Side-chain swaps in a minibinder against an MBL fold metallo-hydrolase

The target is an MBL fold metallo-hydrolase from the Terrabacteria group.

Target sequence: MTAPRPQTHGPVRLWSTPTGPLQENALLIAGEQNEGFLIDPGDEAERLLALVRGSGVTVRAILLTHAHFDHIGAVQPLREALEVPVFLHVADQPLYQLGAASAGRWNLPFTQPEAPDQEIVQGQTFTAGDLTLTAREVPGHSPGHVVFTAPGLVIAGDTLFQGGIGRTDLPGGDHPTLLRSIAAELLTLPEDTAVYPGHGPRTTVGAERRSNPFLR

Starting binder sequence: SESEKLKKQAAKEFKKAAKEGDIEKMVEIQTKYIAELLKELKDEEQAKEGFKNLAEMAEEAKKKGDIDSLLLIYRSIKNIFKRYIGFPF

The predicted pose of the binder on its target:
Amino acid sequence: MTAPRPQTHGPVRLWSTPTGPLQENALLIAGEQNEGFLIDPGDEAERLLALVRGSGVTVRAILLTHAHFDHIGAVQPLREALEVPVFLHVADQPLYQLGAASAGRWNLPFTQPEAPDQEIVQGQTFTAGDLTLTAREVPGHSPGHVVFTAPGLVIAGDTLFQGGIGRTDLPGGDHPTLLRSIAAELLTLPEDTAVYPGHGPRTTVGAERRSNPFLR
Amino acid sequence: SESEKLKKQAAKEFKKAAKEGDIEKMVEIQTKYIAELLKELKDEEQAKEGFKNLAEMAEEAKKKGDIDSLLLIYRSIKNIFKRYIGFPF
């Protein structure tokens, strides 16, 4: 099986691949020194591990945009195989602990991961070789939702989609908060910034600013 | 019950498709069954069992390396969530 090809953004390479029954996008991101991060490993741990190893990237940490069950389902086997810490914003730790209960409502297979190793805070940077990601708080879909920015791109999780925004009617969601957070942290980015969402296709800040019906 | 009648009908159609080796039809039958349970009958417990069956089919496809069947099953689960349950996104 050949590894999928990455998207490139200057020195940054990014692999995005849907995983599991909800087709959540797991992401691998690296700089030119082949060091990077695995983000939102939602399911299919063996396939994601093969992606990491086939890419030649040394993963330094697993970073989570938020803790809904479809974003964390491969965390435990991957943290063990890669021997790396897991980072999550503290406000999403209750959701993290409920992963098995949430997936179990529909008999979906799920391995409850052990607690995250470290917290994410507003403005925190994550550096792996020549790659630096900056975490920004974008609450509203979940209370502890963050995005990760690098030049030319944002890993947006479940905040901003092509033609949509994250739902806000689940526990801990808040629609006015999400709209304010998107406006403050995402819509202020350059128009050509690529948006890598947790579900569905890539988009850009400019495209969503112009035509996303949920931002009007 | 209406759910039991639906289950019996779906099981009969599923068994026929399985004998023919028609994976696409098997997934279609199971998906329609779950959708009807959720939409028309509001029978969340039986729908939960239907999801278990789809999940088991997905695990079998995964073990066999049958990527086409796996993606078909995942797409069907995703569509049920989109239309009748709501995504966690």

All structures and binding effects here are computed predictions, not measurements.

1. Q: Binder E44, in helix 3, forms a salt bridge with target R105 and touches W106, while binder K48 lies against target R105, W106 and N107. What is the expected effect of E44→V/K48→S?

A: It is expected to diminish binding, so the starting sequence remains the working design. No reliable pose emerges, but the shorter side chains probably give up both the charge pair and the cover over target W106.

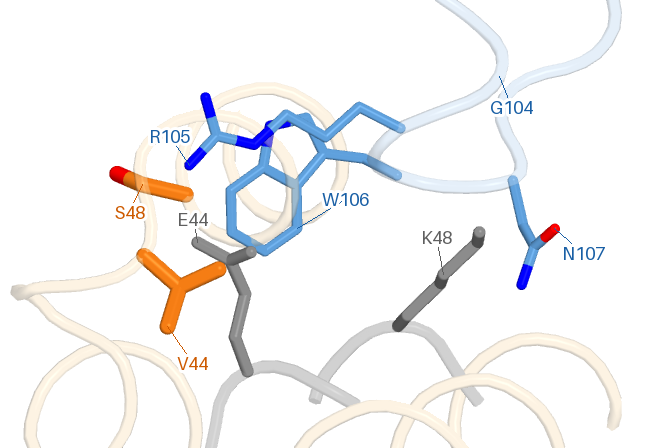
E44→V/K48→S overlaid on the earlier pose, with old side chains gray, new ones orange, and target G104, R105, W106 and N107 blue. These views use one predicted model apiece and draw its polar contacts as dashes; the text follows the consensus of the predictions, so the two can differ.

2. Q: Binder F81, in helix 4, nestles among target L22, W106 and L108, and the binder's terminal F89 meets target D158, F161 and H199. What consequence does F81→D/F89→H have?

A: Predicted binding becomes weaker. The new contacts are uncertain, though a carboxylate among hydrophobic side chains is a plausible cost.

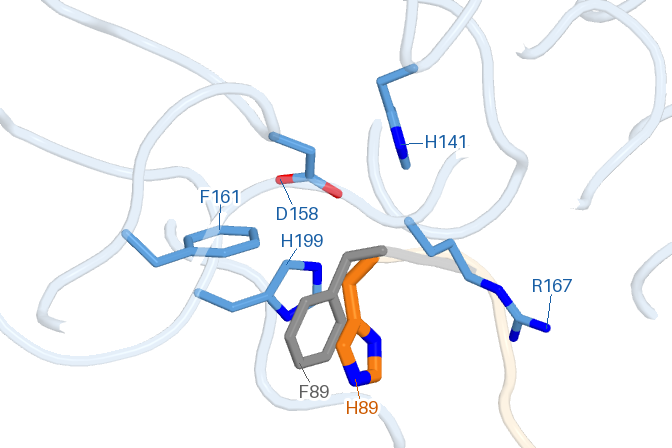
F89→H beside target H141, D158, F161, R167 and H199.

3. Q: Binder K48 flanks target W106, while F87 and F89, in the binder's tail loop, hydrogen-bond through their backbones to target R167. Does K48→Y/F87→Y/F89→W bind more poorly than the working design, or not?

A: It does, according to the prediction. The larger rings may be hard to accommodate, but no dependable pose shows this.

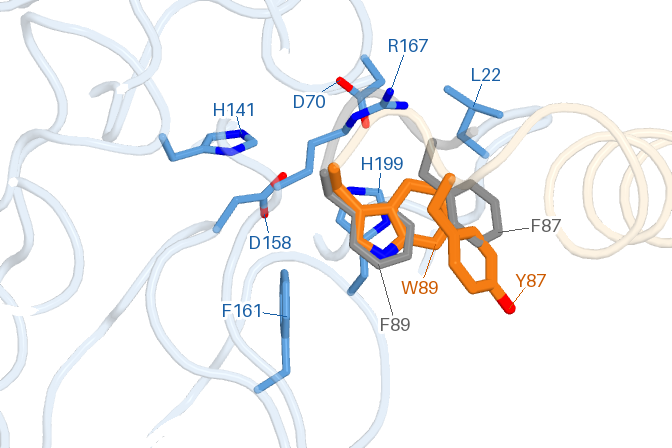
F87→Y/F89→W near target L22, D70, F161, R167 and H199.

4. Q: Binder F81 contacts target L22, W106 and L108, whereas binder G86, in the tail, only grazes target R167. If F81→V/G86→Q were the only difference, would binding remain the same?

A: No, it is predicted to decrease. The geometry is unresolved; valine may underfill the ring's space, or the tail may need glycine's flexibility.

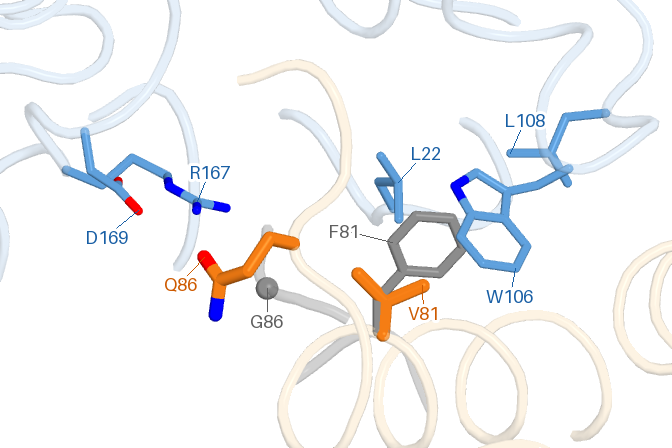
F81→V/G86→Q overlaid on the earlier pose, with target L22, W106, L108 and R167.

5. Q: Binder K48 runs along target R105 to N107, and binder I77, in helix 4, rests on target P21. Does K48→I/I77→Y bind more tightly or more loosely than the working design?

A: More loosely, as modelled, and with no settled placement. Isoleucine may lack lysine's reach, and tyrosine could crowd the proline.

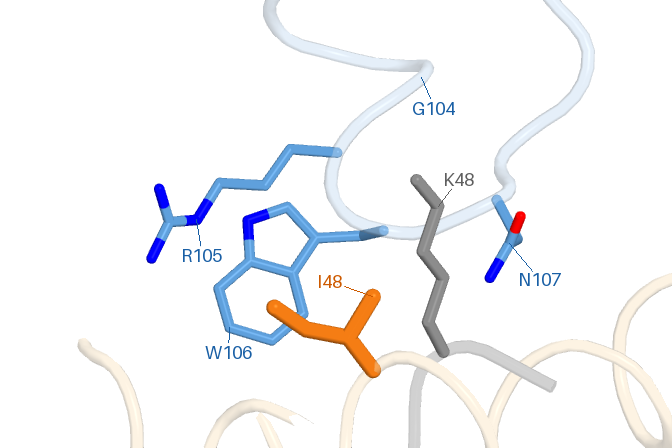
K48→I beside target G104, R105, W106 and N107.

6. Q: Binder F81 and I85, in helix 4, both touch target W106, and binder G86 brushes target R167. What is the expected effect of F81→Y/I85→V/G86→F?

A: It is expected to diminish binding. Without a trustworthy pose, a buried hydroxyl, a shortened hydrophobic contact and a stiffer tail all remain possible causes.

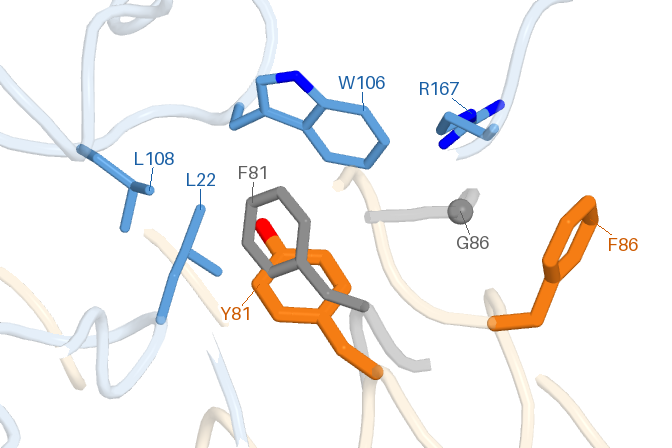
F81→Y/G86→F with target L22, W106, L108 and R167.

7. Q: Binder K48 and F51 both lean on target W106 from helix 3. What consequence does K48→L/F51→M have?

A: Predicted binding becomes much weaker, and the starting sequence is still the working design. The candidate cannot be placed reliably, but the result suggests that hydrophobicity alone is not enough around this tryptophan.

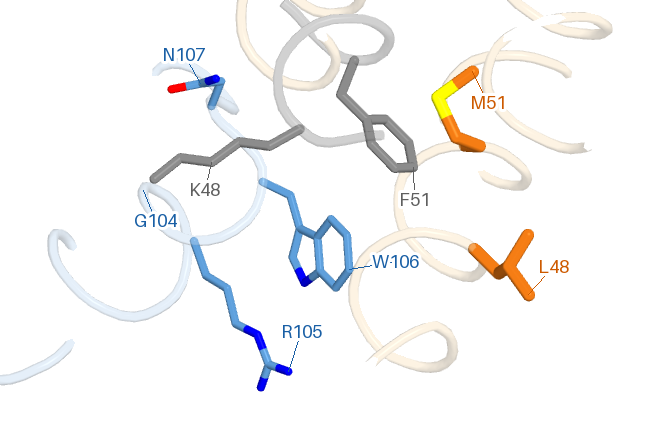
K48→L/F51→M overlaid on the earlier pose, with target R105, W106 and N107.

8. Q: Binder A55, in helix 3, touches target P109, and binder F87 makes a backbone hydrogen bond to target R167. Does A55→M/F87→W bind more poorly than the working design, or not?

A: No, it is predicted to bind far more strongly and becomes the working design. M55 reaches target P21 and L108 as well as P109. W87 lies against target L22 and H199 and hydrogen-bonds to the L22 backbone. Binder I85 gains a backbone hydrogen bond to target R167, while binder P88 leaves target L22. Methionine probably fills hydrophobic space beyond alanine's reach, and tryptophan offers a hydrogen-bond donor that phenylalanine lacks, but neither swap can be credited alone.

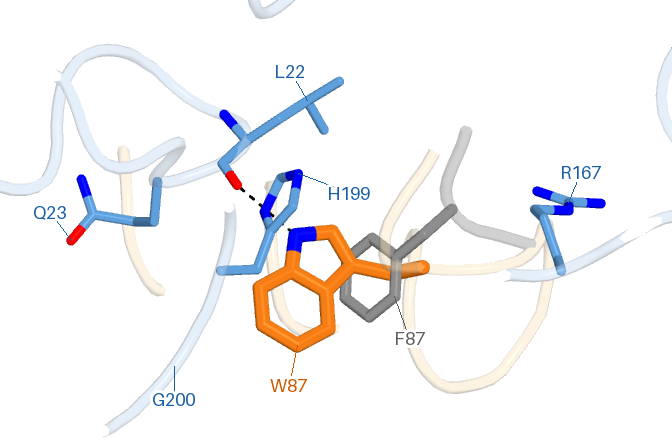
F87→W among target L22, Q23, R167 and H199.

9. Q: In helix 4, binder Y74 covers target G20 and P21, and binder K78 meets target P21, L22 and Q23. Binder F89 now touches target L22, F69 and L170. If Y74→R/K78→H/F89→I were the only difference, would binding remain the same?

A: No, it is predicted to fall sharply. No credible pose is available, although removing two aromatic rings from largely nonpolar surfaces may contribute.

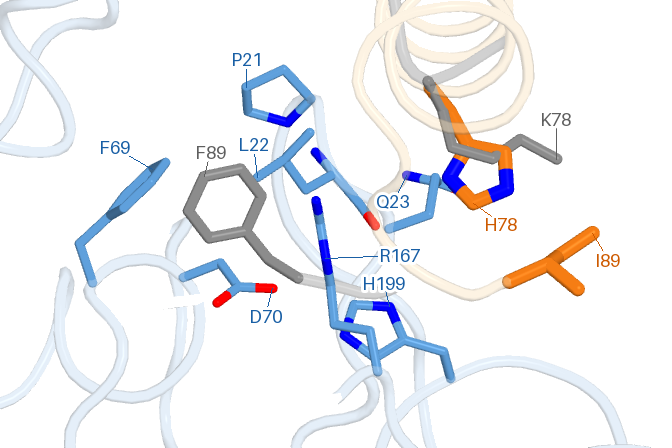
K78→H/F89→I overlaid on the earlier pose, with target P21, L22, Q23 and F69.

10. Q: Binder Q46 and A47, in helix 3, make no consistent target contact, while binder F89 sits against target L22, F69 and L170. Does Q46→L/A47→I/F89→Y bind more tightly or more loosely than the working design?

A: More tightly, as modelled, and all three swaps are carried forward. I47 reaches target W106, Y89 rests on target F161, and L46 stays uninvolved. Binder W87 adds target H68 and L170, and binder P88 forms a backbone hydrogen bond with target R167. Binder L38 and E44 lose target W106, and the salt bridge to target R105 disappears. The new hydrophobic contact and rearranged tail may together outweigh those losses.

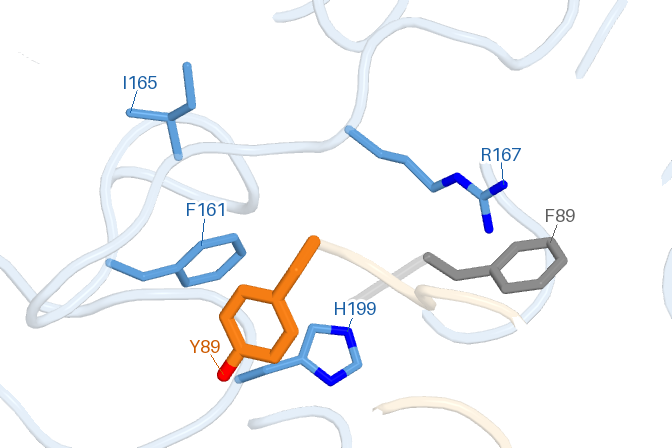
F89→Y, with the old binder overlaid on the new pose, near target F161, I165, R167 and H199.

11. Q: Binder K78 touches target L22 and Q23 and shares a backbone hydrogen bond with P21. What is the expected effect of K78→A?

A: It is expected to enhance binding, and the swap joins the working design. Alanine keeps those contacts, while binder Y74 gains target E44 and binder R75 gains target Q23. A small side chain probably lets helix 4 settle closer.

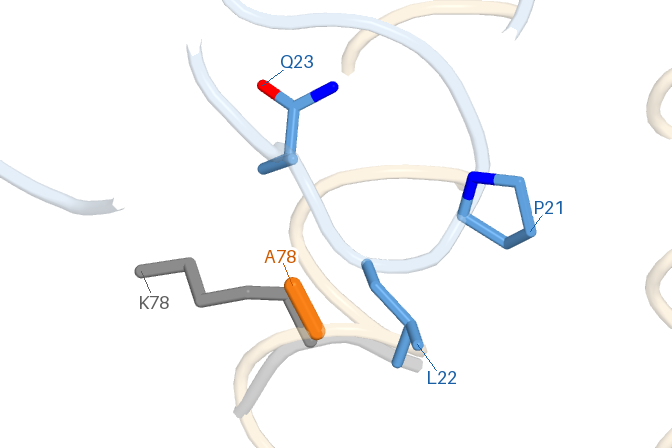
K78→A beside target P21, L22 and Q23.

12. Q: Binder W87 now sits among target L22, H68, F69, D70 and L170, hydrogen-bonding to D70. What consequence does W87→S have?

A: Predicted binding becomes much weaker, so tryptophan stays. Serine merely skims target R167, binder P88 loses its hydrogen bond to that residue, and binder R75 leaves target Q23. The indole apparently both fills the pocket and positions the tail.

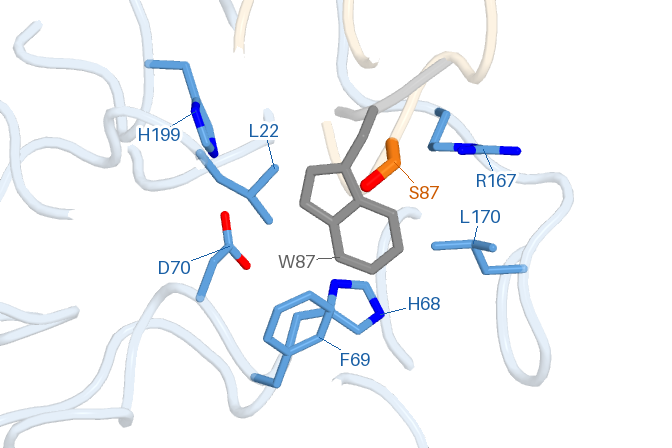
W87→S among target L22, H68, F69, D70, R167 and L170.

13. Q: Binder F51 presses against target W106. Does F51→I bind more poorly than the working design, or not?

A: Yes, it is predicted to bind far more poorly. Isoleucine still touches target W106 and adds L108, and binder E44 regains target R105 and W106. However, binder K48 loses its packing against target N107 and sits near the like-charged R105. These mixed changes do not fully explain so large a loss; a flat ring may suit the tryptophan better than a branched chain.

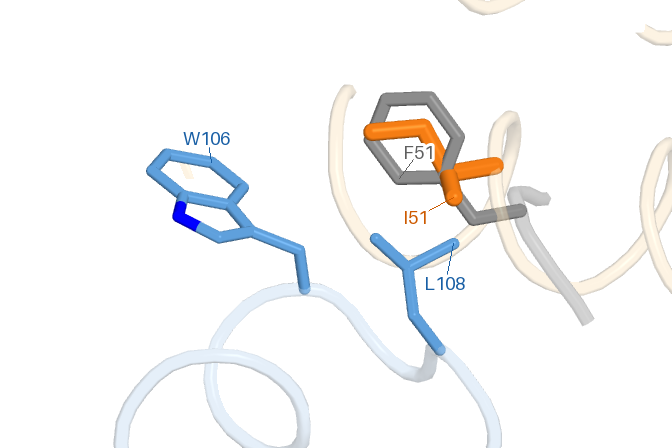
F51→I beside target W106 and L108.

14. Q: Binder F81 contacts target L22, W106 and L108, and binder Y89 rests on target F161. If F81→I/Y89→Q were the only difference, would binding remain the same?

A: No, it is predicted to decrease greatly. The pose is uncertain, but lost aromatic packing at either site or both is a likely reason.

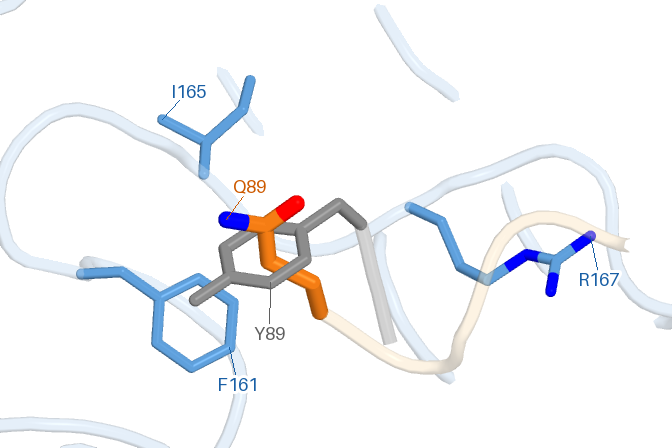
Y89→Q near target F161, I165 and R167.

15. Q: Binder A78 fits against target L22 and Q23, with a backbone hydrogen bond to P21. Does A78→I bind more tightly or more loosely than the working design?

A: Much more loosely, as modelled, so alanine stays. Isoleucine still touches target L22 and Q23 but loses the hydrogen bond. Binder Y74, R75 and I85 also lose their links to target E44, Q23 and R167, respectively. Branching close to the backbone probably wedges helix 4 away, whereas the earlier lysine could bend aside.

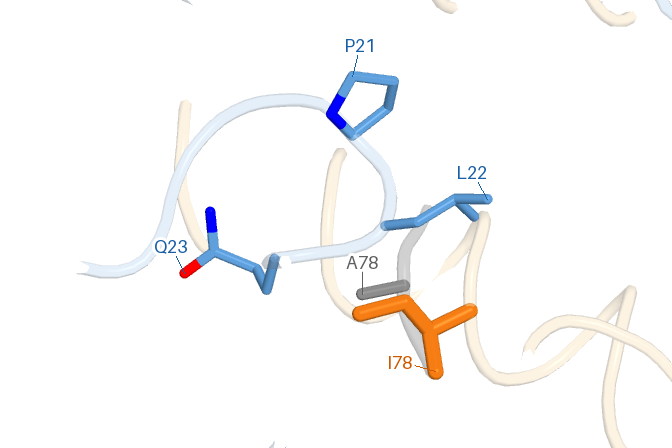
A78→I beside target P21, L22 and Q23.

The best design is candidate 11, which carries Q46→L/A47→I/A55→M/K78→A/F87→W/F89→Y. It has a confidently modelled interface and is predicted to bind far better than the start.

Final sequence: SESEKLKKQAAKEFKKAAKEGDIEKMVEIQTKYIAELLKELKDEELIKEGFKNLMEMAEEAKKKGDIDSLLLIYRSIANIFKRYIGWPY

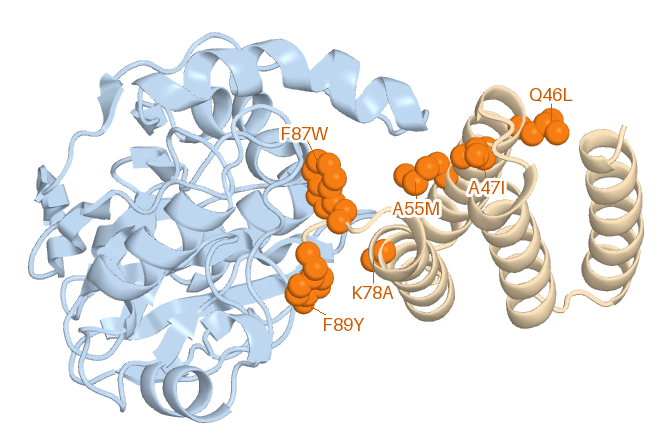
The whole final complex, with the target pale blue, the binder pale orange, and side chains that differ from the start as orange spheres.

The predictions favor a binder that surrounds target W106 and the nearby P21, L22 and L108 with hydrophobic side chains, while its tail fills the pocket by target H68, F69 and D70 and offers backbone hydrogen bonds to R167. Single swaps give the clearest preferences on the binder: tryptophan at 87, phenylalanine at 51 and a small alanine at 78. Combined swaps lend more tentative support to isoleucine at 47, lysine at 48, methionine at 55, phenylalanine at 81, glycine at 86 and tyrosine at 89. The salt bridge from binder E44 appears dispensable. The predictions argue against shrinking binder residue 87 or putting a β-branched side chain at 51 or 78, and every candidate that replaces binder K48, F81 or G86 fares worse, though always alongside other swaps.